The target was small ribosomal subunit protein bS20 from Planctomycetota: MAHSLSAKKRVRQNVKRRQRNRARKSMVRTAIKKFELAVRNHEVQEAEQYYLAVQRRIDKVAAKGTMHKNTASRTKARMAKKLQELQGKEQAG

The starting design was a 65-residue minibinder: MEEEEDEESEELEKLLFSAISVGYDLQDIVEDMIAKGKGDKKELQRILDEISKMIDRLEKIADNN

In silico complex, binder last:
């Protein structure tokens, strides 16, 4: 009976870490959704603003180990390309 | 006893990350206002700095929990 106390603490600690990772990932996804909506609506200034927010939040979760560095780099590159395409279209006008 | 403390700690963890999420939403709102030239830019920048400090402190508390 008492010999399971350490195992119970490890389970609770793992649940806490999982909840932290899920919350941090959710905040990144929310920022990406706001950015992609601005891009879809051709709102260049808002897209530029949300791009910076995405960058900051991805860098934080990567530093915490919640997101792998390679995943963070690919996601940032994909967002940067979308912004560049949007900015090019505005100039063509 | 121990289970009650763990449950309170888990609830505190959820509250901390809820506060961090609200902090990011506030950042987005204030940055949008600055970008659109709405309100007093100098005062909005000061508020943005305070929001950013709050987020950093909340993240440190969460990491140490």
């Amino acid at each position: 009976m008492a010999h399971s106390l350490s195992a119970k603490k490890r389970v609770r600690q793992n649940v806490k870490r999982r909840q932290r990772n899920r919350a941090r990932k959710s905040m990144v996804r929310t920022a990406i959704k706001k950015f992609e909506l601005a891009v879809r609506n051709h709102e260049v200034q808002e897209a530029e603003q949300y791009y910076l927010a995405v960058q900051r939040r991805i860098d934080k979760v990567a530093a915490k180990g919640t997101m792998h560095k390679n995943t963070a780099s690919r996601t940032k590159a994909r967002m940067a390309k979308k912004l560049q395409e949007l900015q090019g279209k505005e100039q063509a006008g | 006893m121990e289970e009650e403390e763990d449950e309170e700690s888990e609830e505190l963890e959820k509250l901390l990350f809820s506060a961090i999420s609200v902090g990011y939403d506030l950042q987005d709102i204030v940055e949008d206002m600055i970008a659109k030239g709405k309100g007093d830019k100098k005062e909005l920048q000061r508020i943005l700095d305070e929001i950013s400090k709050m987020i950093d402190r909340l993240e440190k508390i969460a990491d140490n929990n």

The site was a long helical surface rich in arginine and lysine. The binder's first helix ran along it, pairing acidic side chains with target Arg12, Arg20, Lys34, Arg56 and Arg57, and resting Phe17 and Tyr24 against target Arg20 and Met27, respectively. Its second helix added salt bridges to target Arg24, Lys60 and Lys64. All structures and binding effects described here were computed, not measured.

## Design 1: Q27K

Binder Gln27, on the first helix, only grazed target Arg57. Lysine was predicted to be severely damaging, and the start remained the running best. The variant could not be placed reliably on the target, possibly because the new positive charge was repelled by the arginine.

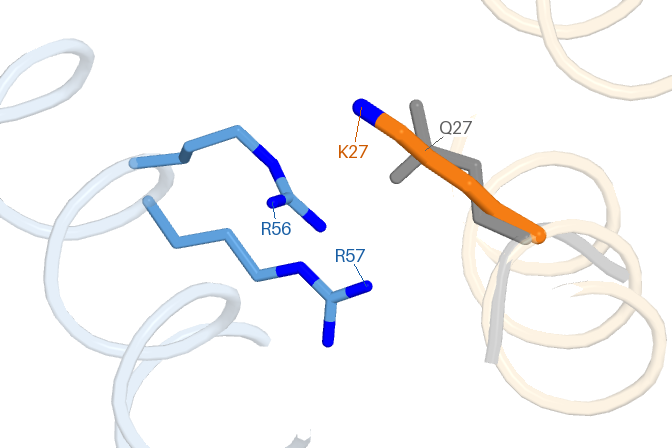
Q27K laid onto the earlier design's pose, with the old side chain in gray, the new one in orange, and target Arg56 and Arg57 in blue. The close-ups each come from a single predicted structure, whose polar contacts are dashed; the discussion ignores those that don't recur across predictions.

## Design 2: I20K

Binder Ile20, midway along the first helix, had no consistent partner on the target. With lysine there, the modelled interface deteriorated sharply, and the substitution was dropped. No dependable binding arrangement emerged. Even a position without firm contacts may lie too near this basic surface to accept a positive charge.

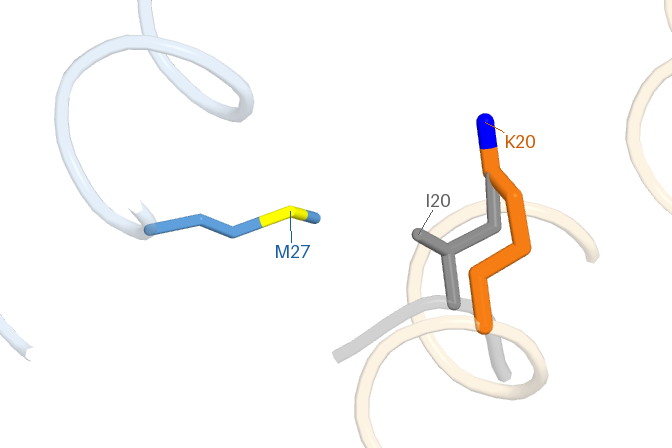
I20K overlaid on the earlier design's pose, with target Met27.

## Design 3: E13Q

In the first helix, binder Glu13 lay against target Lys16 and formed a salt bridge with target Arg20. The glutamine variant was expected to be a stronger binder and became the running best.

Gln13 kept the Lys16 contact and hydrogen-bonded to Arg20, while binder Asp63 lost its salt bridge to target Arg24. A neutral amide of similar size could apparently serve the same partners, though the contacts did not explain why it did better.

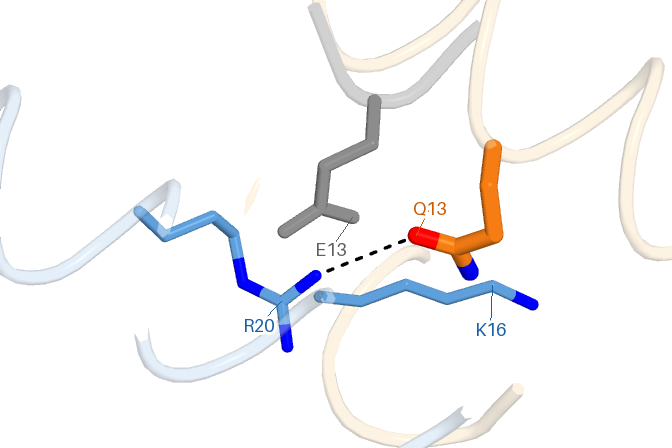
E13Q with target Lys16 and Arg20.

## Design 4: D56E

Binder Asp56, on the second helix, formed a salt bridge with target Lys60. Although glutamate kept the charge, it was predicted to be highly damaging and was not retained. The binder's placement became uncertain, so new contacts could not be assigned. One extra methylene may have put the carboxylate at the wrong distance.

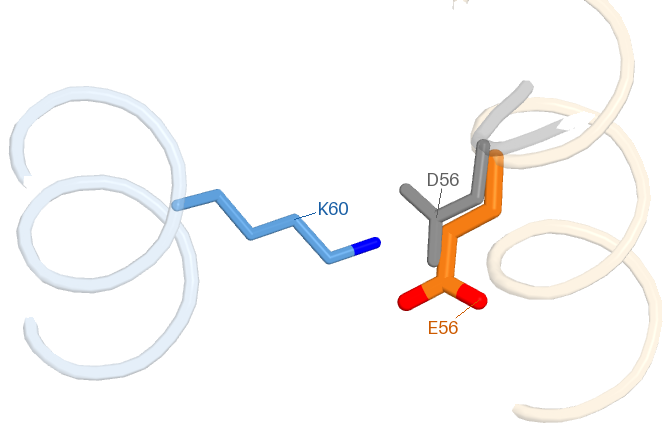
D56E with target Lys60.

## Design 5: E59K

One turn further along, binder Glu59 paired with target Arg24 and Lys60. Reversing its charge was expected to give a much weaker binder, so glutamate stayed. No convincing complex was obtained, probably because attraction to these basic residues had turned into repulsion.

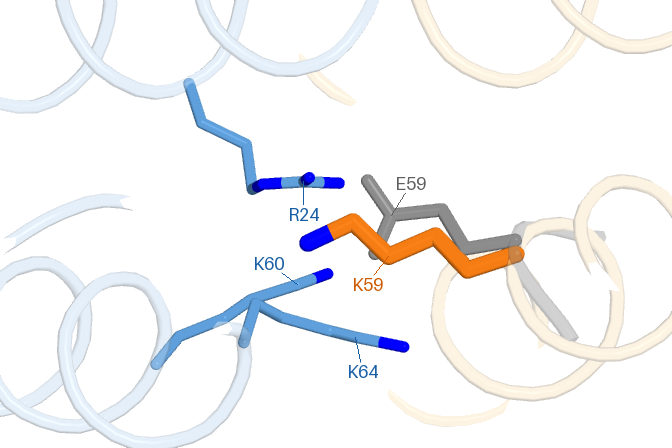
E59K superimposed on the earlier design's pose, with target Arg24, Lys60 and Lys64.

## Design 6: A35V

Near the end of the first helix, binder Ala35 sat against target Tyr50. The modelled interface deteriorated greatly with valine, and alanine was kept.

Val35 still met Tyr50 and also reached target Glu46 and Gln49, so touching more of the target was no advantage in itself. Its branched side chain may have crowded a close approach, and valine also suits helices less well than alanine.

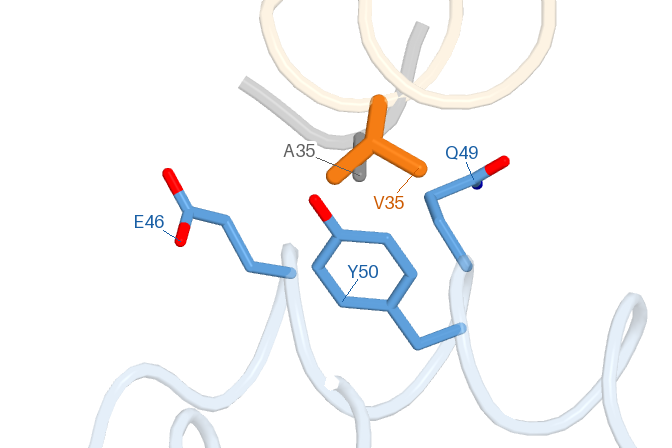
A35V with target Glu46, Gln49 and Tyr50.

## Design 7: D56N

This substitution kept the size of binder Asp56 but removed the charge that paired with target Lys60. It was predicted to be damaging, leaving the running best unchanged.

Asn56 hydrogen-bonded to Lys60, and the binder shifted. Its Gln13 left target Lys16 and leaned on target Arg20 without the hydrogen bond, its Phe17 met target Arg20 and Ala23, and its Glu31 lost a salt bridge to target Arg57. Together with D56E, this suggested that both the charge and the short reach of aspartate mattered.

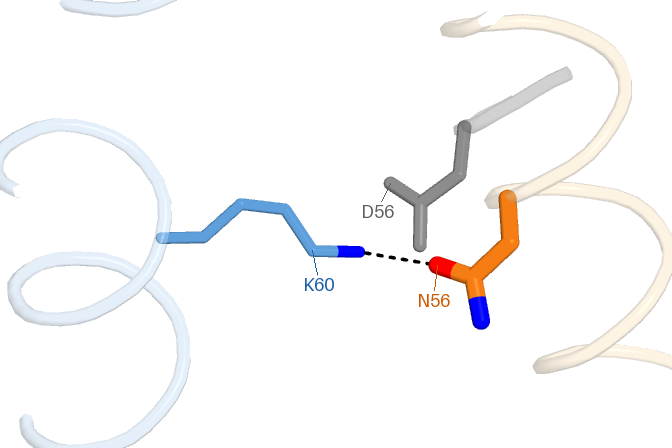
D56N with target Lys60.

## Design 8: E10K and A35Q

Two first-helix residues changed together: binder Glu10, which brushed target Lys16, and binder Ala35, which rested on target Tyr50. The result was expected to be a far weaker binder, and the pair was discarded.

There was no trustworthy placement to inspect. Crowding by glutamine would fit the earlier valine result, but this design could not separate the two substitutions.

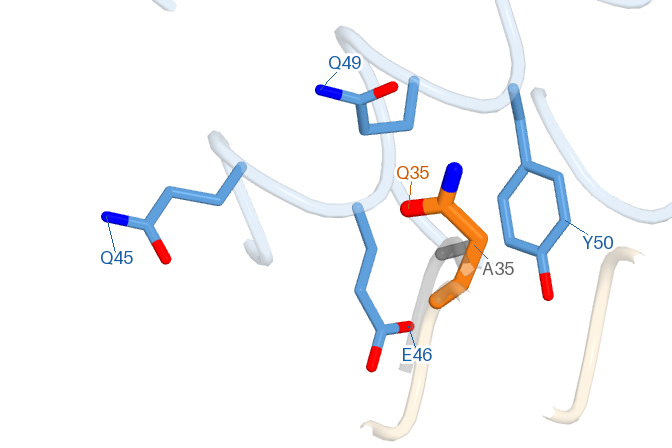
A35Q with target Gln45, Glu46, Gln49 and Tyr50.

## Design 9: E2K

Binder Glu2, at the amino-terminal tip, made only glancing contact with target Leu5. Lysine was predicted to be tolerated, with no clear gain, and was not carried forward. Lys2 found no lasting partner, which suggested that the charge at this peripheral position mattered little.

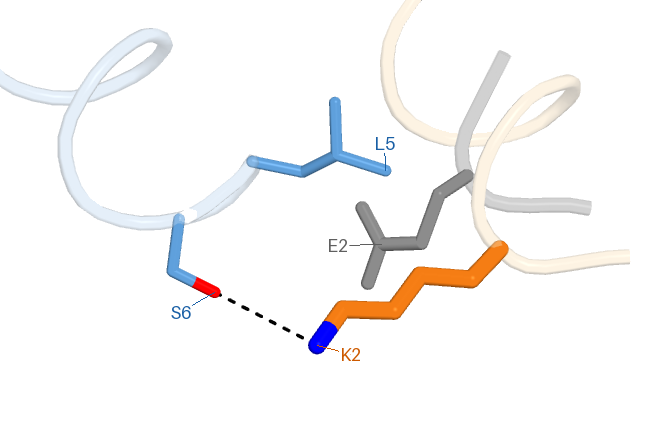
E2K with target Leu5 and Ser6.

## Design 10: I55Q

On the second helix, binder Ile55 just reached target Lys60. With glutamine, the modelled interface was about as good as before, and the running best stood. Gln55 touched Lys60 equally lightly, while binder Phe17 gained contact with target Arg20. The position seemed too marginal for its polarity to matter much.

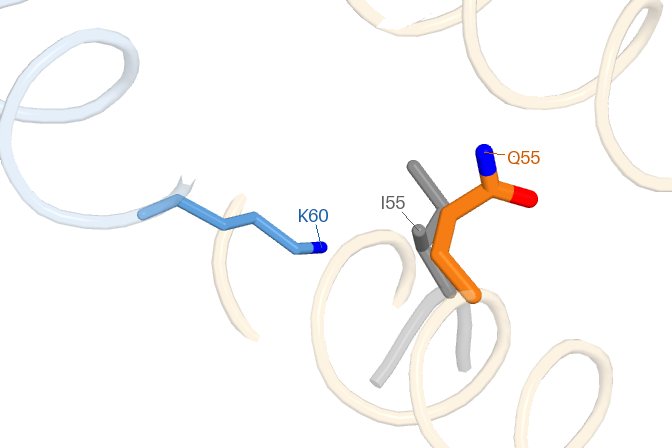
I55Q with target Lys60.

## Design 11: Y24F

Binder Tyr24, on the first helix, lay against target Met27. Removing its hydroxyl was predicted to be advantageous, and Y24F joined E13Q in the running best.

Phe24 contacted target Ala23 and Arg24 as well as Met27. A plain aromatic ring probably suited this patch, where alanine, methionine and the arginine's hydrocarbon stem offer a nonpolar surface. Elsewhere, binder Glu5 and Phe17 gained contacts with target Leu5 and Arg20, respectively, and binder Ser9 hydrogen-bonded to target Arg12. Target Arg20 lost its hydrogen bond with binder Gln13 and its close contact with binder Ala62.

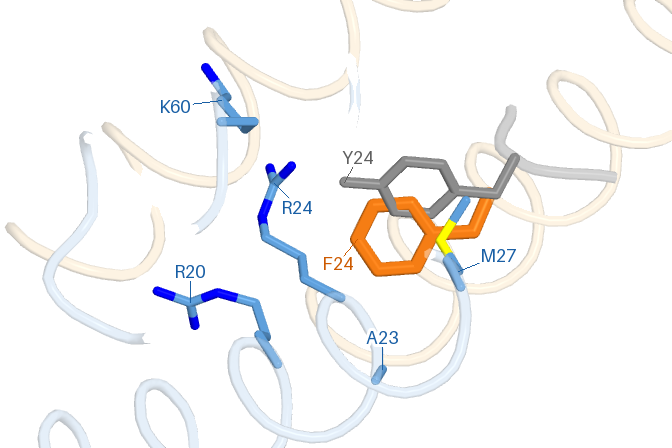
Y24F with target Arg20, Ala23, Arg24, Met27 and Lys60.

## Design 12: A62L

Binder Ala62, late in the second helix, now only skimmed target Gln13 and Arg20. The leucine variant was expected to be a weaker binder and was set aside.

Leu62 pressed against Arg20, but binder Glu5, Ser9 and Ile20 lost their respective contacts with target Leu5, Arg12 and Arg20. Bulk on the second helix may have eased the first away from the target.

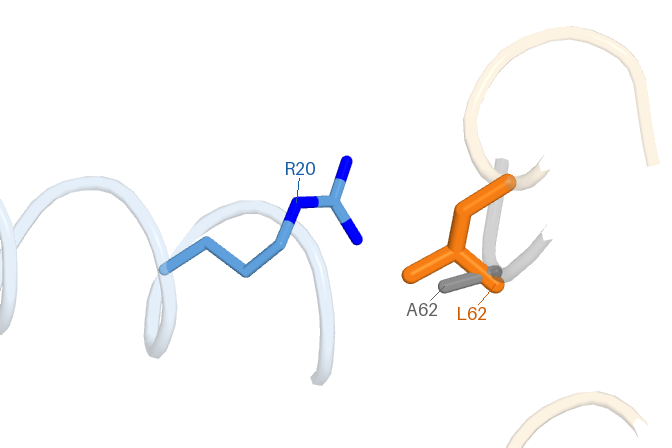
A62L with target Arg20.

## Design 13: A62R

The same binder alanine, at the fringe of target Gln13 and Arg20, was changed to arginine. The modelled interface deteriorated, so Ala62 remained.

Arg62 lay against target Arg20, bringing like charges together. Binder Asp56 gained a salt bridge to target Arg24, but the binder's Glu5 and Ser9 contacts disappeared again, and its Phe17 left target Gln19. Since neutral leucine also did poorly, size was the likelier shared problem, perhaps compounded here by repulsion.

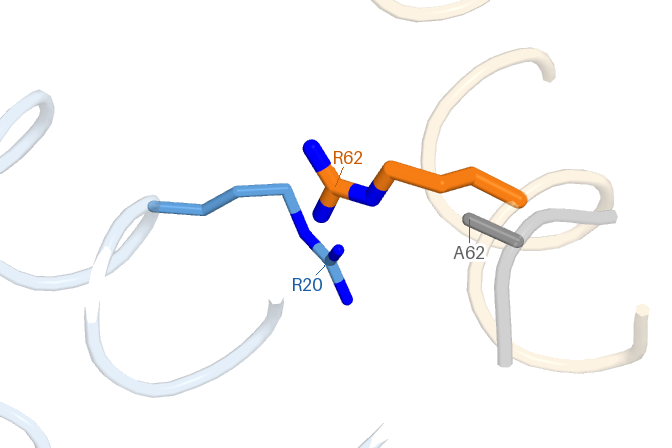
A62R with target Arg20.

## Design 14: D28Q

Binder Asp28, on the first helix, formed a salt bridge with target Arg57. Glutamine was predicted to be tolerated but did not displace the running best.

Gln28 hydrogen-bonded to Arg57 and lay against target Lys34, while binder Glu5 lost touch with target Leu5. The new contacts may have roughly made up for the salt bridge.

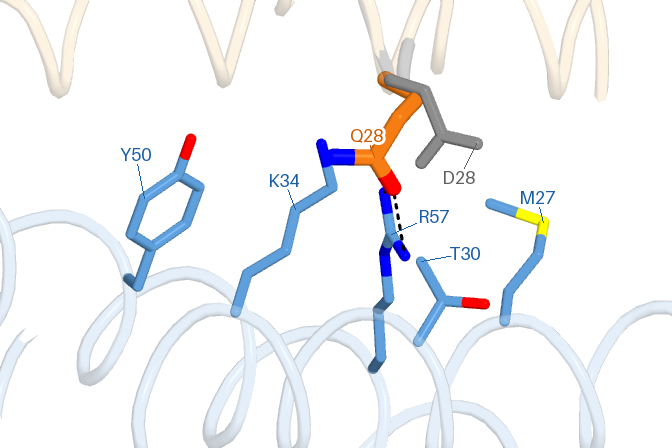
D28Q with target Met27, Thr30, Lys34, Tyr50 and Arg57.

## Design 15: E10L

In the running best, binder Glu10 rested against target Arg12. Leucine was predicted to be damaging and was not kept.

Leu10 made no persistent target contact. Binder Glu5, Ile20 and Phe24 also lost contact with target Leu5, Arg20 and Arg24, respectively. A shorter, branched, nonpolar side chain may have been less able to lie alongside Arg12, loosening the helix's fit.

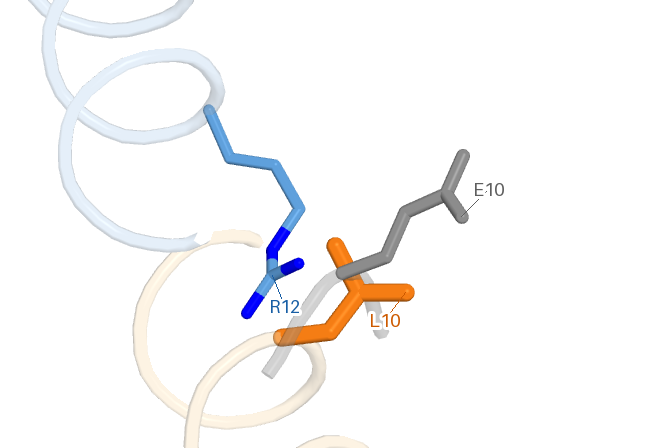
E10L with target Arg12.

## Design 16: E10K and F17Q

Binder Glu10 touched target Arg12, while binder Phe17, two turns along, spanned target Lys16, Gln19 and Arg20. With both replaced, the modelled interface improved, and the pair was carried forward.

Lys10 stayed against Arg12 despite their like charges, and Gln17 kept only the Lys16 contact. Binder Ser9 and Glu31 gained contacts with target Lys9 and Ala53, respectively. Glutamine may have suited its polar surroundings better than an aromatic ring, but the contacts gave no clear explanation, and neither substitution was tested alone. The result did make A35Q the likelier culprit in design 8, although the background differed.

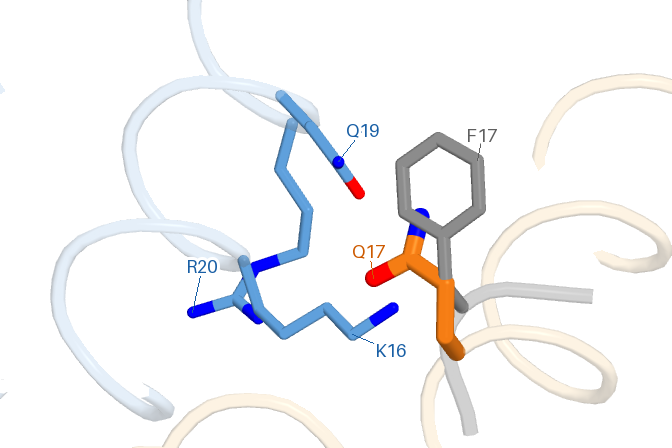
F17Q with target Lys16, Gln19 and Arg20.

## The final design and what the target wants

The best design overall was design 16, which carried E10K, E13Q, F17Q and Y24F and was expected to be a far stronger binder than the start: MEEEEDEESKELQKLLQSAISVGFDLQDIVEDMIAKGKGDKKELQRILDEISKMIDRLEKIADNN

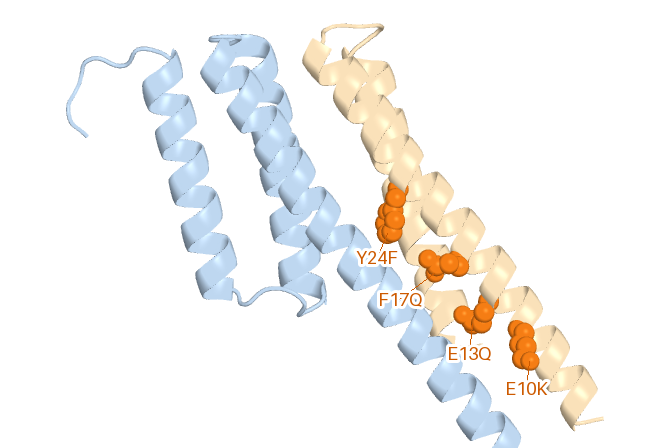
The whole final complex, with the target in pale blue, the binder in pale orange and the side chains that differ from the start as orange spheres.

The predictions favored a binder with well-placed acids around a small nonpolar patch. In the confidently modelled final interface, the first helix paired Asp6 with target Arg12, Asp28 with target Arg57, Glu31 with target Arg56 and Arg57, and Asp32 with target Lys34. The second paired Asp56 with target Lys60, Glu59 with target Arg20, Arg24 and Lys64, and Asp63 with target Arg17 and Arg20. Binder position 56 did best with aspartate specifically, whereas position 28 accepted glutamine.

The predictions also favored phenylalanine at binder position 24, against target Ala23, Arg24 and Met27, with Ile20 retained beside it. They preferred glutamine at binder position 13, Lys10 and Gln17 as a pair, and small alanines at 35 and 62, while positions 2 and 55 tolerated the changes tried. They argued against lysine at binder positions 20, 27 and 59, leucine at 10, a longer or neutral side chain at 56, and added bulk at 35 or 62.